The starting design was a nanobody (VHH) modelled against a bacterial CMP/dCMP-type deaminase domain-containing protein. All structures and binding outcomes described here were predicted by computation, and none was measured in an experiment.

Target sequence: MNQAEQDNHWLKQTLNLSQAAVDAGNHPFGALLVIDNKQVLKAENTVNSCHDATRHAEMNLVSQACQNLSESQRKEAVLYTSTEPCAMCAGAIYWSGIKQVVYACSGSELNDIAGKSLICHSEDVFTGAVNPPSVRSTQSQLLIEQACEQHKKYWIEDWSCL

Starting nanobody: QVQLVESGGGMVQPGGSLRLSCAASGFTFSKYVMSWVRRAPGKGPEWVSTILPSEGRTYYADSVKGRFTISRDNAKNTLYLQMNSLKPEDTALYYCARKKGGYQSIGGKSYWGQGTQVTVSS

Computed backbone of the complex, before any changes:
Amino acid sequence: MNQAEQDNHWLKQTLNLSQAAVDAGNHPFGALLVIDNKQVLKAENTVNSCHDATRHAEMNLVSQACQNLSESQRKEAVLYTSTEPCAMCAGAIYWSGIKQVVYACSGSELNDIAGKSLICHSEDVFTGAVNPPSVRSTQSQLLIEQACEQHKKYWIEDWSCL
Amino acid sequence: QVQLVESGGGMVQPGGSLRLSCAASGFTFSKYVMSWVRRAPGKGPEWVSTILPSEGRTYYADSVKGRFTISRDNAKNTLYLQMNSLKPEDTALYYCARKKGGYQSIGGKSYWGQGTQVTVSS
Repeated sequence: MNQAEQDNHWLKQTLNLSQAAVDAGNHPFGALLVIDNKQVLKAENTVNSCHDATRHAEMNLVSQACQNLSESQRKEAVLYTSTEPCAMCAGAIYWSGIKQVVYACSGSELNDIAGKSLICHSEDVFTGAVNPPSVRSTQSQLLIEQACEQHKKYWIEDWSCL
Repeated sequence: QVQLVESGGGMVQPGGSLRLSCAASGFTFSKYVMSWVRRAPGKGPEWVSTILPSEGRTYYADSVKGRFTISRDNAKNTLYLQMNSLKPEDTALYYCARKKGGYQSIGGKSYWGQGTQVTVSS
């Protein structure tokens, strides 16, 4: 399997985690850590269930990685996430030593759907950094659309909590 | 304080048209995503349409696509819903709504008006 096919495989799994987060009453975000094409950690957004605004999927994932994996393992890992990390999560990823980040829905596309909040995203954070992680998105328009559709359903269309 | 006041509802025959308005005050209207949500008798809220700030991108529920048009006039702090080809199933109390800002905030709440009644009867 080439890199693009591997990326799409793992990103699809992050969309499943994103939906699981929503099913648990949280925001639509999921993330995975992969070493040697094997999933070693997974995480979901738990902001609502933990009552903690910092409990983004990437924050939960990075915390587990720092606690359970060696520096060498974190350097080898690829972080897959359903949506481009915000500035908080990008900073956490940087300090963790994880060197590769792959996402489906861009921060710019999320802002278009959910409205602007923290405007600085992973690319902005990493541009000024020494030895930053590499960041890439999927080339699959289908996966991008699926990731963005999860956000549209959650942020625009769901008024059930009224 | 945030206030949203809907108007323009009424009774109309199937196939008719109505234009709803919502006057907004107490916040910087041009910065916020605005929505129309409706509640039919005995039913929960149903999302109808959403318009983003300044760029004007719009979204519609499948049940109203092609028949309803959302628009905004940021200079007048007013949200609109043009409803054409009305059907009996469009009968509902229509609310102008603003979600609390920013994604990922804990627990956010929405602001609503009092609603304006739309009744489509044959």

Residues are numbered sequentially along each chain, not by an antibody scheme. The nanobody gathered Ser35, Val37, Trp47, Ala97 and Lys99 around target Trp159, with framework residues also covering target Leu162. Its CDR2 lay against target Ile156 and Asp112, the latter forming a salt bridge with binder Arg57. In CDR3, Tyr103 and Gln104 reached target Phe29, while Ile106 rested on a patch formed by target Val47, His51, Asp52 and Ala53. Each variant was compared with the best design up to that point, termed the parent sequence.

With isoleucine in place of Ser35 and leucine in place of Gln104, predicted binding was far weaker. Ser35 had sat against target Trp159, and Gln104 had hydrogen-bonded to target His56. The variant could not be placed reliably on the target. Crowding at position 35 and loss of the polar amide at 104 were both plausible causes.

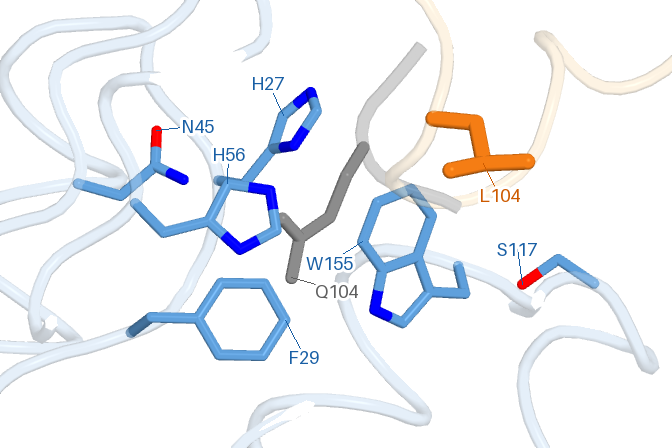
Leucine (orange) in place of Gln104 (gray), with target residues including Phe29, Asn45 and His56 in blue. In every panel, a dashed line is a polar contact in that particular model; a bond that most other predictions lack is treated as absent in the text.

A variant with tryptophan in place of Pro53 and leucine in place of Gly108 outperformed the parent sequence in silico. Neither original residue had made a lasting contact. Trp53 in CDR2 now lay against target Gly115 and Lys116, and Leu108 in CDR3 against target Tyr154 and Trp155. Added burial of nonpolar surface probably helped, although the two contributions could not be separated. Both replacements were carried forward.

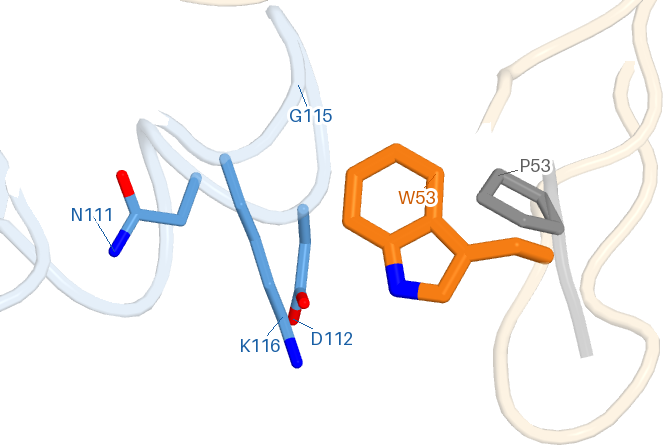
Tryptophan in place of Pro53, with target Asn111, Asp112, Gly115 and Lys116.

Tyrosine in place of Trp53, together with glutamine in place of Leu108, left predicted binding essentially unchanged. Tyr53 kept the packing and added hydrogen bonds to the backbone of target Asn111 and Lys116, whereas the polar Gln108 only grazed target Tyr154 and Trp155. A gain at one site may have offset a loss at the other. Neither replacement was kept.

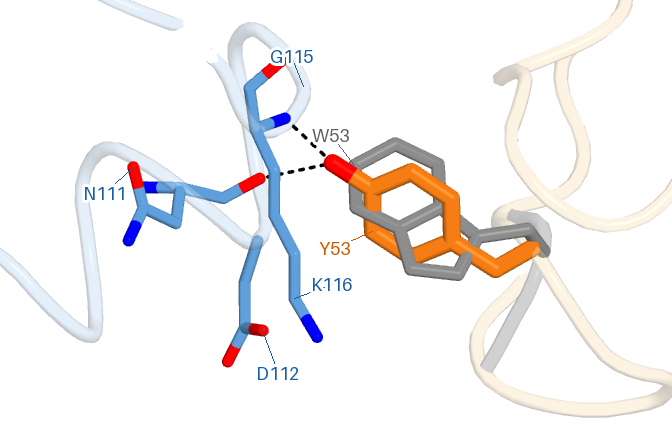
Tyrosine in place of Trp53, with target Asn111, Asp112, Gly115 and Lys116.

Phenylalanine in place of Tyr103 performed on a par with the parent sequence in silico. The ring still met target Leu110 and Trp155 and also touched Phe29 and Ala114, but neighbouring binder Gln104 lost its hydrogen bonds to target Asn45 and His56. Removing the hydroxyl brought no net advantage, and tyrosine stayed.

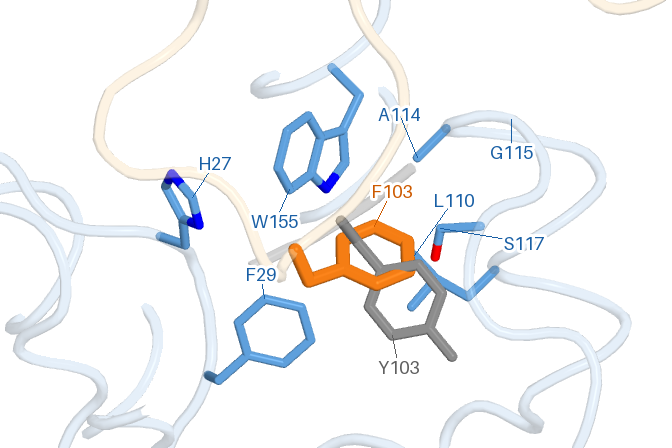
Phenylalanine in place of Tyr103, with target Phe29, Leu110, Ala114 and Trp155.

Leucine in place of Ile106 and alanine in place of Ser110 were together expected to leave affinity about the same. Leu106 held only Val47 of the target patch that isoleucine had covered, while Ala110 touched target Trp159 as serine had. The contacts did not explain why the smaller footprint was tolerated. The parent sequence was retained.

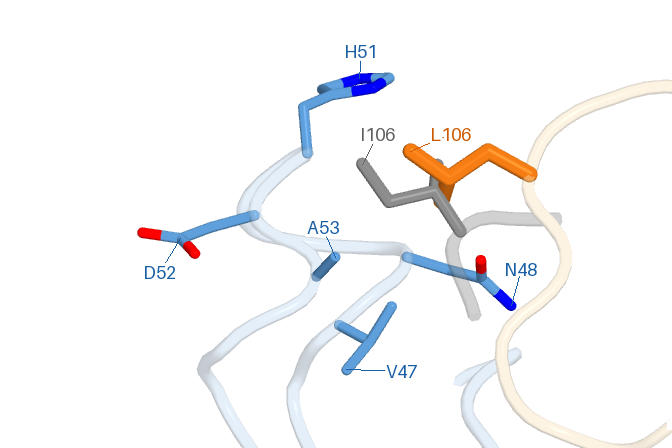
Leucine in place of Ile106, with target Val47, His51, Asp52 and Ala53.

Glycine in place of Ser105 made no appreciable difference to predicted binding and was not adopted. Both residues hydrogen-bonded to target His27 through their own backbone, which suggested that the serine side chain contributed little.

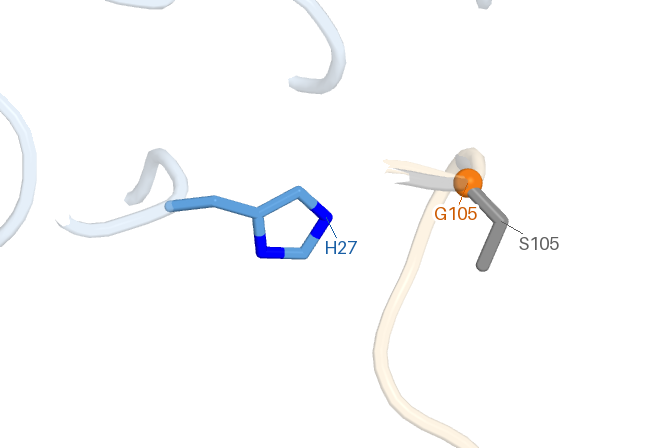
Glycine in place of Ser105, with target His27.

The variant carrying histidine in place of Ile106 underperformed in silico. Isoleucine had covered the target patch from Val47 to Ala53, but with histidine no dependable binding arrangement emerged. A flat, polar ring may have been a poor match for a surface that accommodated aliphatic isoleucine or leucine.

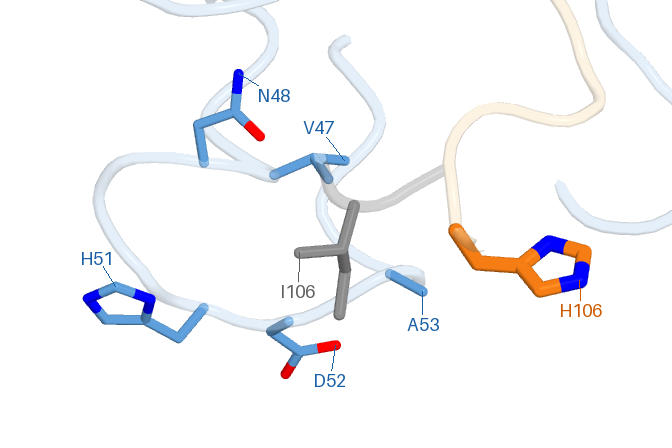
Histidine in place of Ile106, with target Val47, His51, Asp52 and Ala53.

Valine in place of Ile106 was expected to reduce affinity. In an altered pose, Val106 made no consistent contact with the target, and binder Leu108 lost target Tyr154. Valine is one carbon smaller than isoleucine or leucine, so the patch around target Val47 appeared to need reach as well as hydrophobicity. Isoleucine remained.

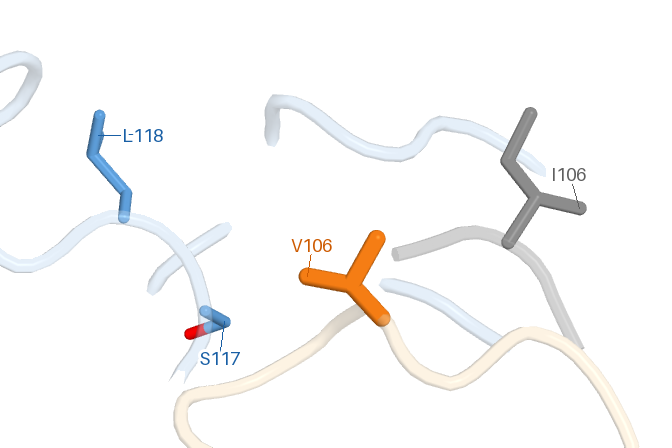
Valine in place of Ile106, with the earlier binder superposed on the new pose and target Ser117 and Leu118 drawn.

With aspartate in place of Lys31 and alanine in place of Ser110, predicted binding was far stronger. Lys31 in CDR1 had found no stable partner, whereas Asp31 formed a salt bridge with target Lys116. Nearby, binder Trp53 gained a hydrogen bond to the backbone of target Asn111, and binder Ser54 gained one to target Asp112. Ala110 simply kept the contact with target Trp159 and had earlier been part of a neutral pair. The charge reversal was therefore the likelier cause, though it was not tested alone. Both replacements entered the parent sequence.

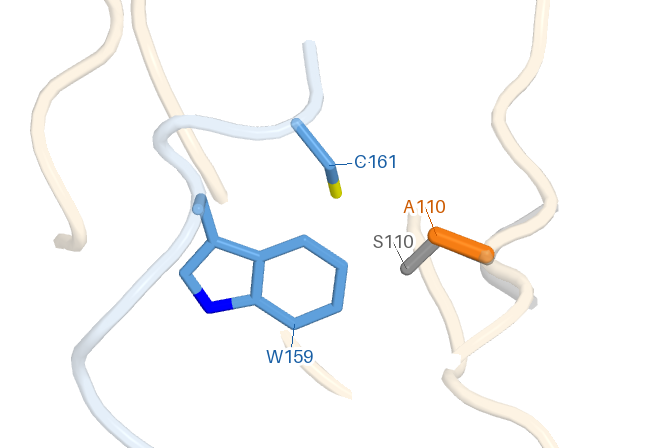
Alanine in place of Ser110, with target Trp159 and Cys161.

A variant combining tryptophan in place of Asp31 with tyrosine in place of Arg57 underperformed by a wide margin in silico. Asp31 had paired with target Lys116, and Arg57 with target Glu109 and Asp112. The uncharged aromatic residues made little or no contact, and the hydrogen bonds from binder Trp53 and Ser54 also disappeared. This stretch of the target seemed to favor complementary charges at these positions over bulk.

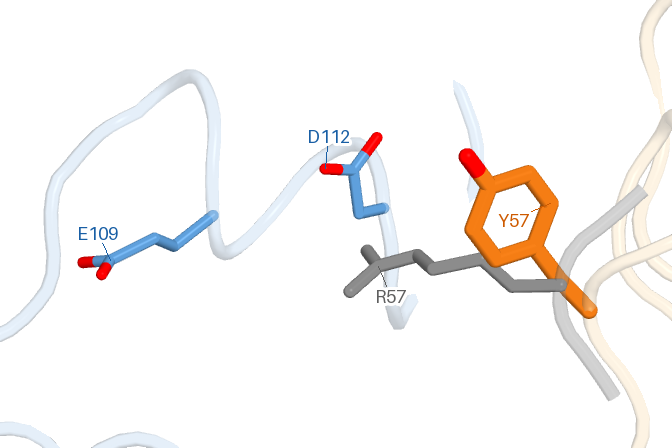
Tyrosine in place of Arg57, with target Glu109 and Asp112.

Glutamate in place of Tyr103 gave predicted binding comparable to that of the parent sequence. Tyrosine had nestled among target Phe29, Leu110, Ala114 and Trp155, whereas glutamate only brushed Ser117 and Trp155. The contacts did not account for this tolerance, a reminder that a well-packed residue is not necessarily an important one. The replacement was not kept.

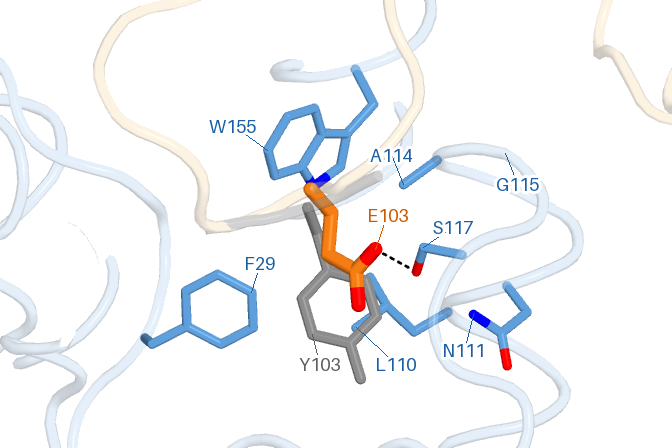
Glutamate in place of Tyr103, with target Phe29, Leu110, Ser117 and Trp155.

Alanine in place of Gln104 and leucine in place of Gly107 together weakened predicted binding. Alanine could not reproduce the hydrogen bonds from glutamine to target Asn45 and His56, and Leu107 lost the backbone hydrogen bond that glycine had made to target Asn48. Glycine may have permitted a loop shape unavailable to leucine, but either replacement could have been responsible.

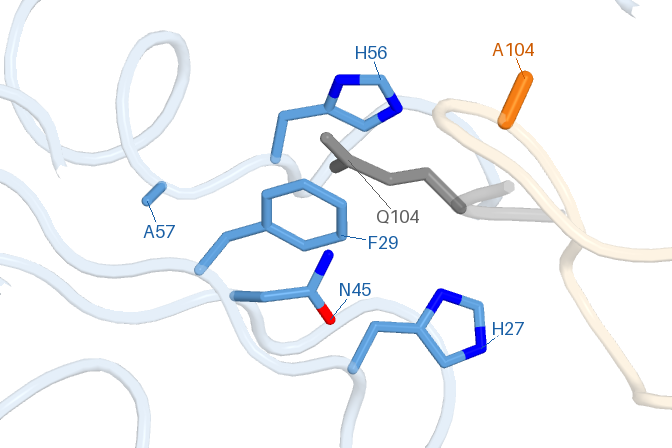
Alanine in place of Gln104, with target Phe29, Asn45 and His56.

Tyrosine in place of Trp53, this time alone, underperformed in silico. Tryptophan had spanned target Asn111, Asp112, Gly115 and Lys116, whereas tyrosine hydrogen-bonded to Asp112 and packed only against Lys116. The salt bridges from binder Asp31 to target Lys116 and from binder Arg57 to target Glu109 were lost. The larger ring may have supported this charged network, which would fit the earlier tolerance of tyrosine in a design lacking Asp31.

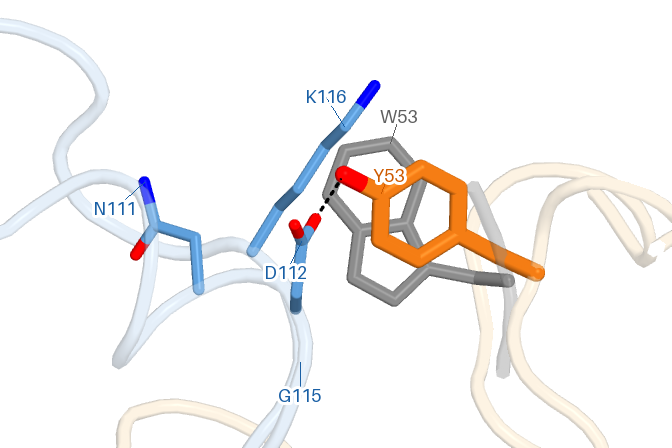
Tyrosine in place of Trp53, beside target Asn111, Asp112, Gly115 and Lys116.

Aspartate in place of Lys100 was expected to enhance affinity, and it was carried forward. Lysine had made no persistent contact and aspartate scarcely reached target Ala114, so direct contacts did not explain the gain. Elsewhere, binder Lys99 and Ala110 picked up target Leu162 as binder Pro45 released it, and binder Trp112 met target Trp159. An indirect effect on the seating of CDR3 was possible.

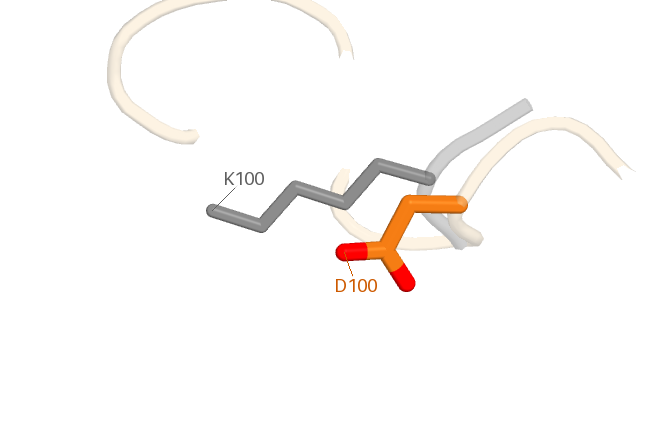
Aspartate in place of Lys100, with no target residue close enough to be drawn.

With tyrosine in place of Trp53 and leucine in place of Ala110, predicted binding was weaker. Tyr53 kept its packing but exchanged the hydrogen bond to the backbone of target Asn111 for one to Asp112. Leu110 met target Trp159 and Cys161 instead of Leu162, and the newly gained contacts of binder Lys99 and Trp112 were lost. Because tyrosine alone had already been unfavorable, the effect of leucine remained uncertain.

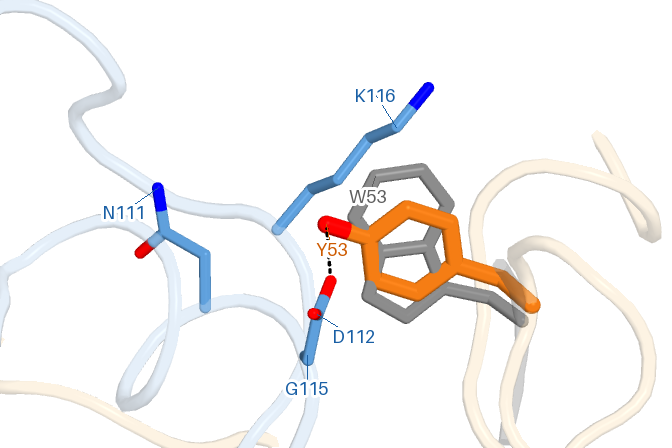
Tyrosine in place of Trp53, shown with target Asn111, Asp112, Gly115 and Lys116.

Arginine in place of Ser35, paired with leucine in place of Gly107, was expected to reduce affinity sharply. Ser35 had lain against target Trp159 and Gly107 had bonded to target Asn48, but the variant yielded no trustworthy model of the complex. Both variants that enlarged residue 35 thus fared very poorly, suggesting limited room beside target Trp159, although each carried a second replacement.

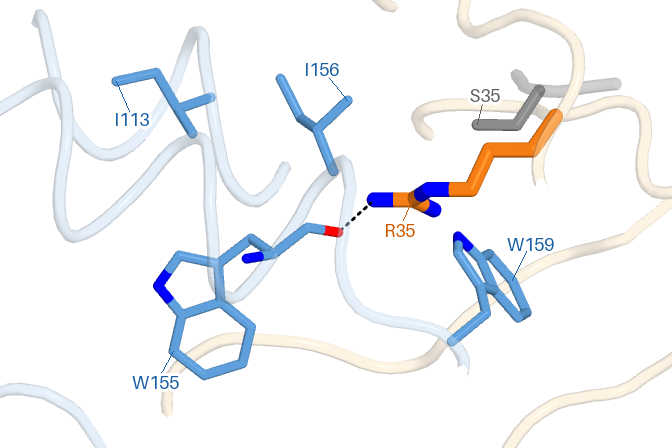
Arginine in place of Ser35, with target Ile113, Trp155, Ile156 and Trp159.

Proline in place of Asp100 underperformed the parent sequence in silico. Like aspartate, it only skimmed target Ala114. However, binder Lys99 and Ala110 lost target Leu162, which turned to framework residues Val37, Arg39 and Pro45, and binder Trp112 lost target Trp159. This reversed the gains seen with aspartate and supported an indirect role for position 100.

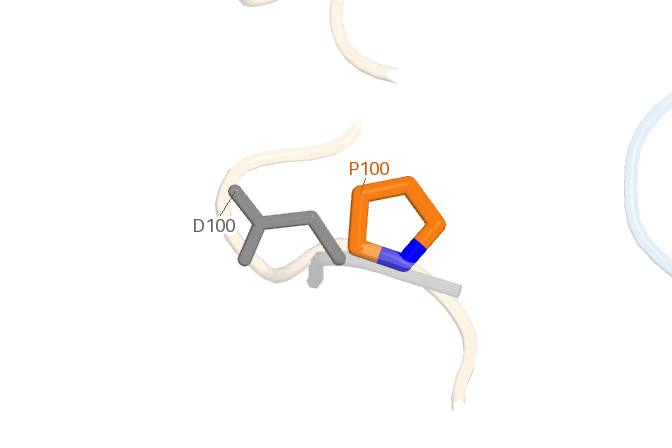
Proline in place of Asp100, with no target residue near enough to be shown.

Glutamate in place of Arg57 and leucine in place of Ile106 gave weaker predicted binding. The salt bridges to target Glu109 and Asp112 vanished, as would be expected for a carboxylate facing acidic residues. Leu106 retained target Val47, His51 and Asp52 and had been tolerated in an earlier pair, so the charge reversal was the more probable cause.

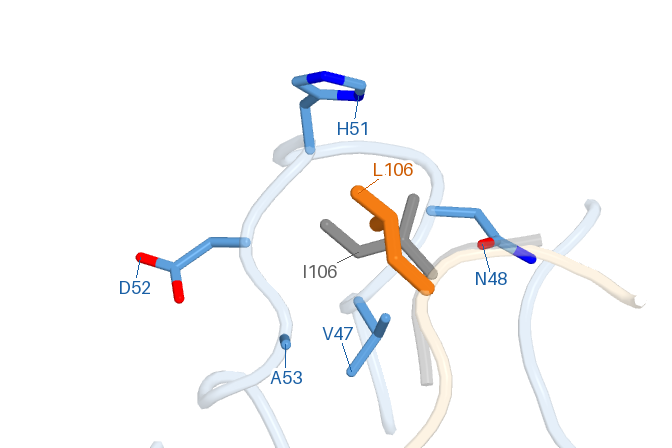
Leucine in place of Ile106, beside target Val47, His51, Asp52 and Ala53.

The best design overall was the variant that introduced Asp100, which also carried Asp31, Trp53, Leu108 and Ala110. It far outperformed the starting design in silico, and its interface was modelled with confidence.

Final nanobody: QVQLVESGGGMVQPGGSLRLSCAASGFTFSDYVMSWVRRAPGKGPEWVSTILWSEGRTYYADSVKGRFTISRDNAKNTLYLQMNSLKPEDTALYYCARKDGGYQSIGLKAYWGQGTQVTVSS

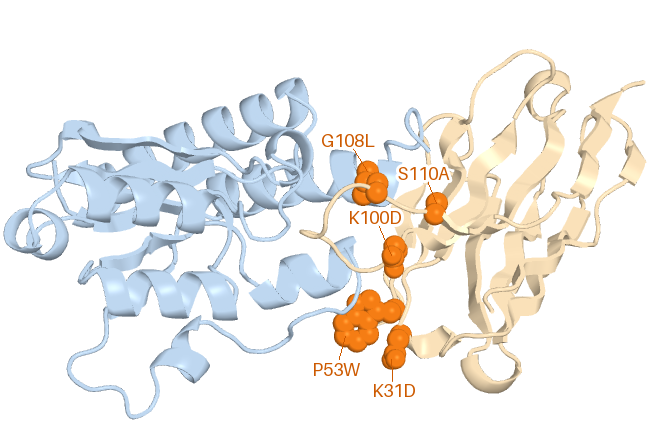
The whole final complex, with the target in pale blue, the binder in pale orange and the side chains that differ from the start as orange spheres.

Taken together, the predictions favored a binder that engaged three regions of this target. Along target Glu109 to Lys116, they favored matched charges, with binder Asp31 facing the lysine, Arg57 facing the acidic residues and Trp53 supplying a broad ring and a hydrogen bond. Around target Tyr154 to Leu162, they favored nonpolar packing from the framework and Leu108, with small residues at positions 35 and 110 and, apparently acting indirectly, aspartate at 100. From target His27 to His56, they favored an aliphatic residue of isoleucine's size at position 106, with Gln104 and Gly107 preserved. The evidence for positions 31, 35, 57, 104, 107, 108 and 110 came only from paired replacements, while positions 103 and 105 tolerated the changes tried. The predictions argued against bulk at 35 or 107, loss of the complementary charges at 31 and 57, valine or histidine at 106, lysine or proline at 100, and tyrosine at 53 once Asp31 was present.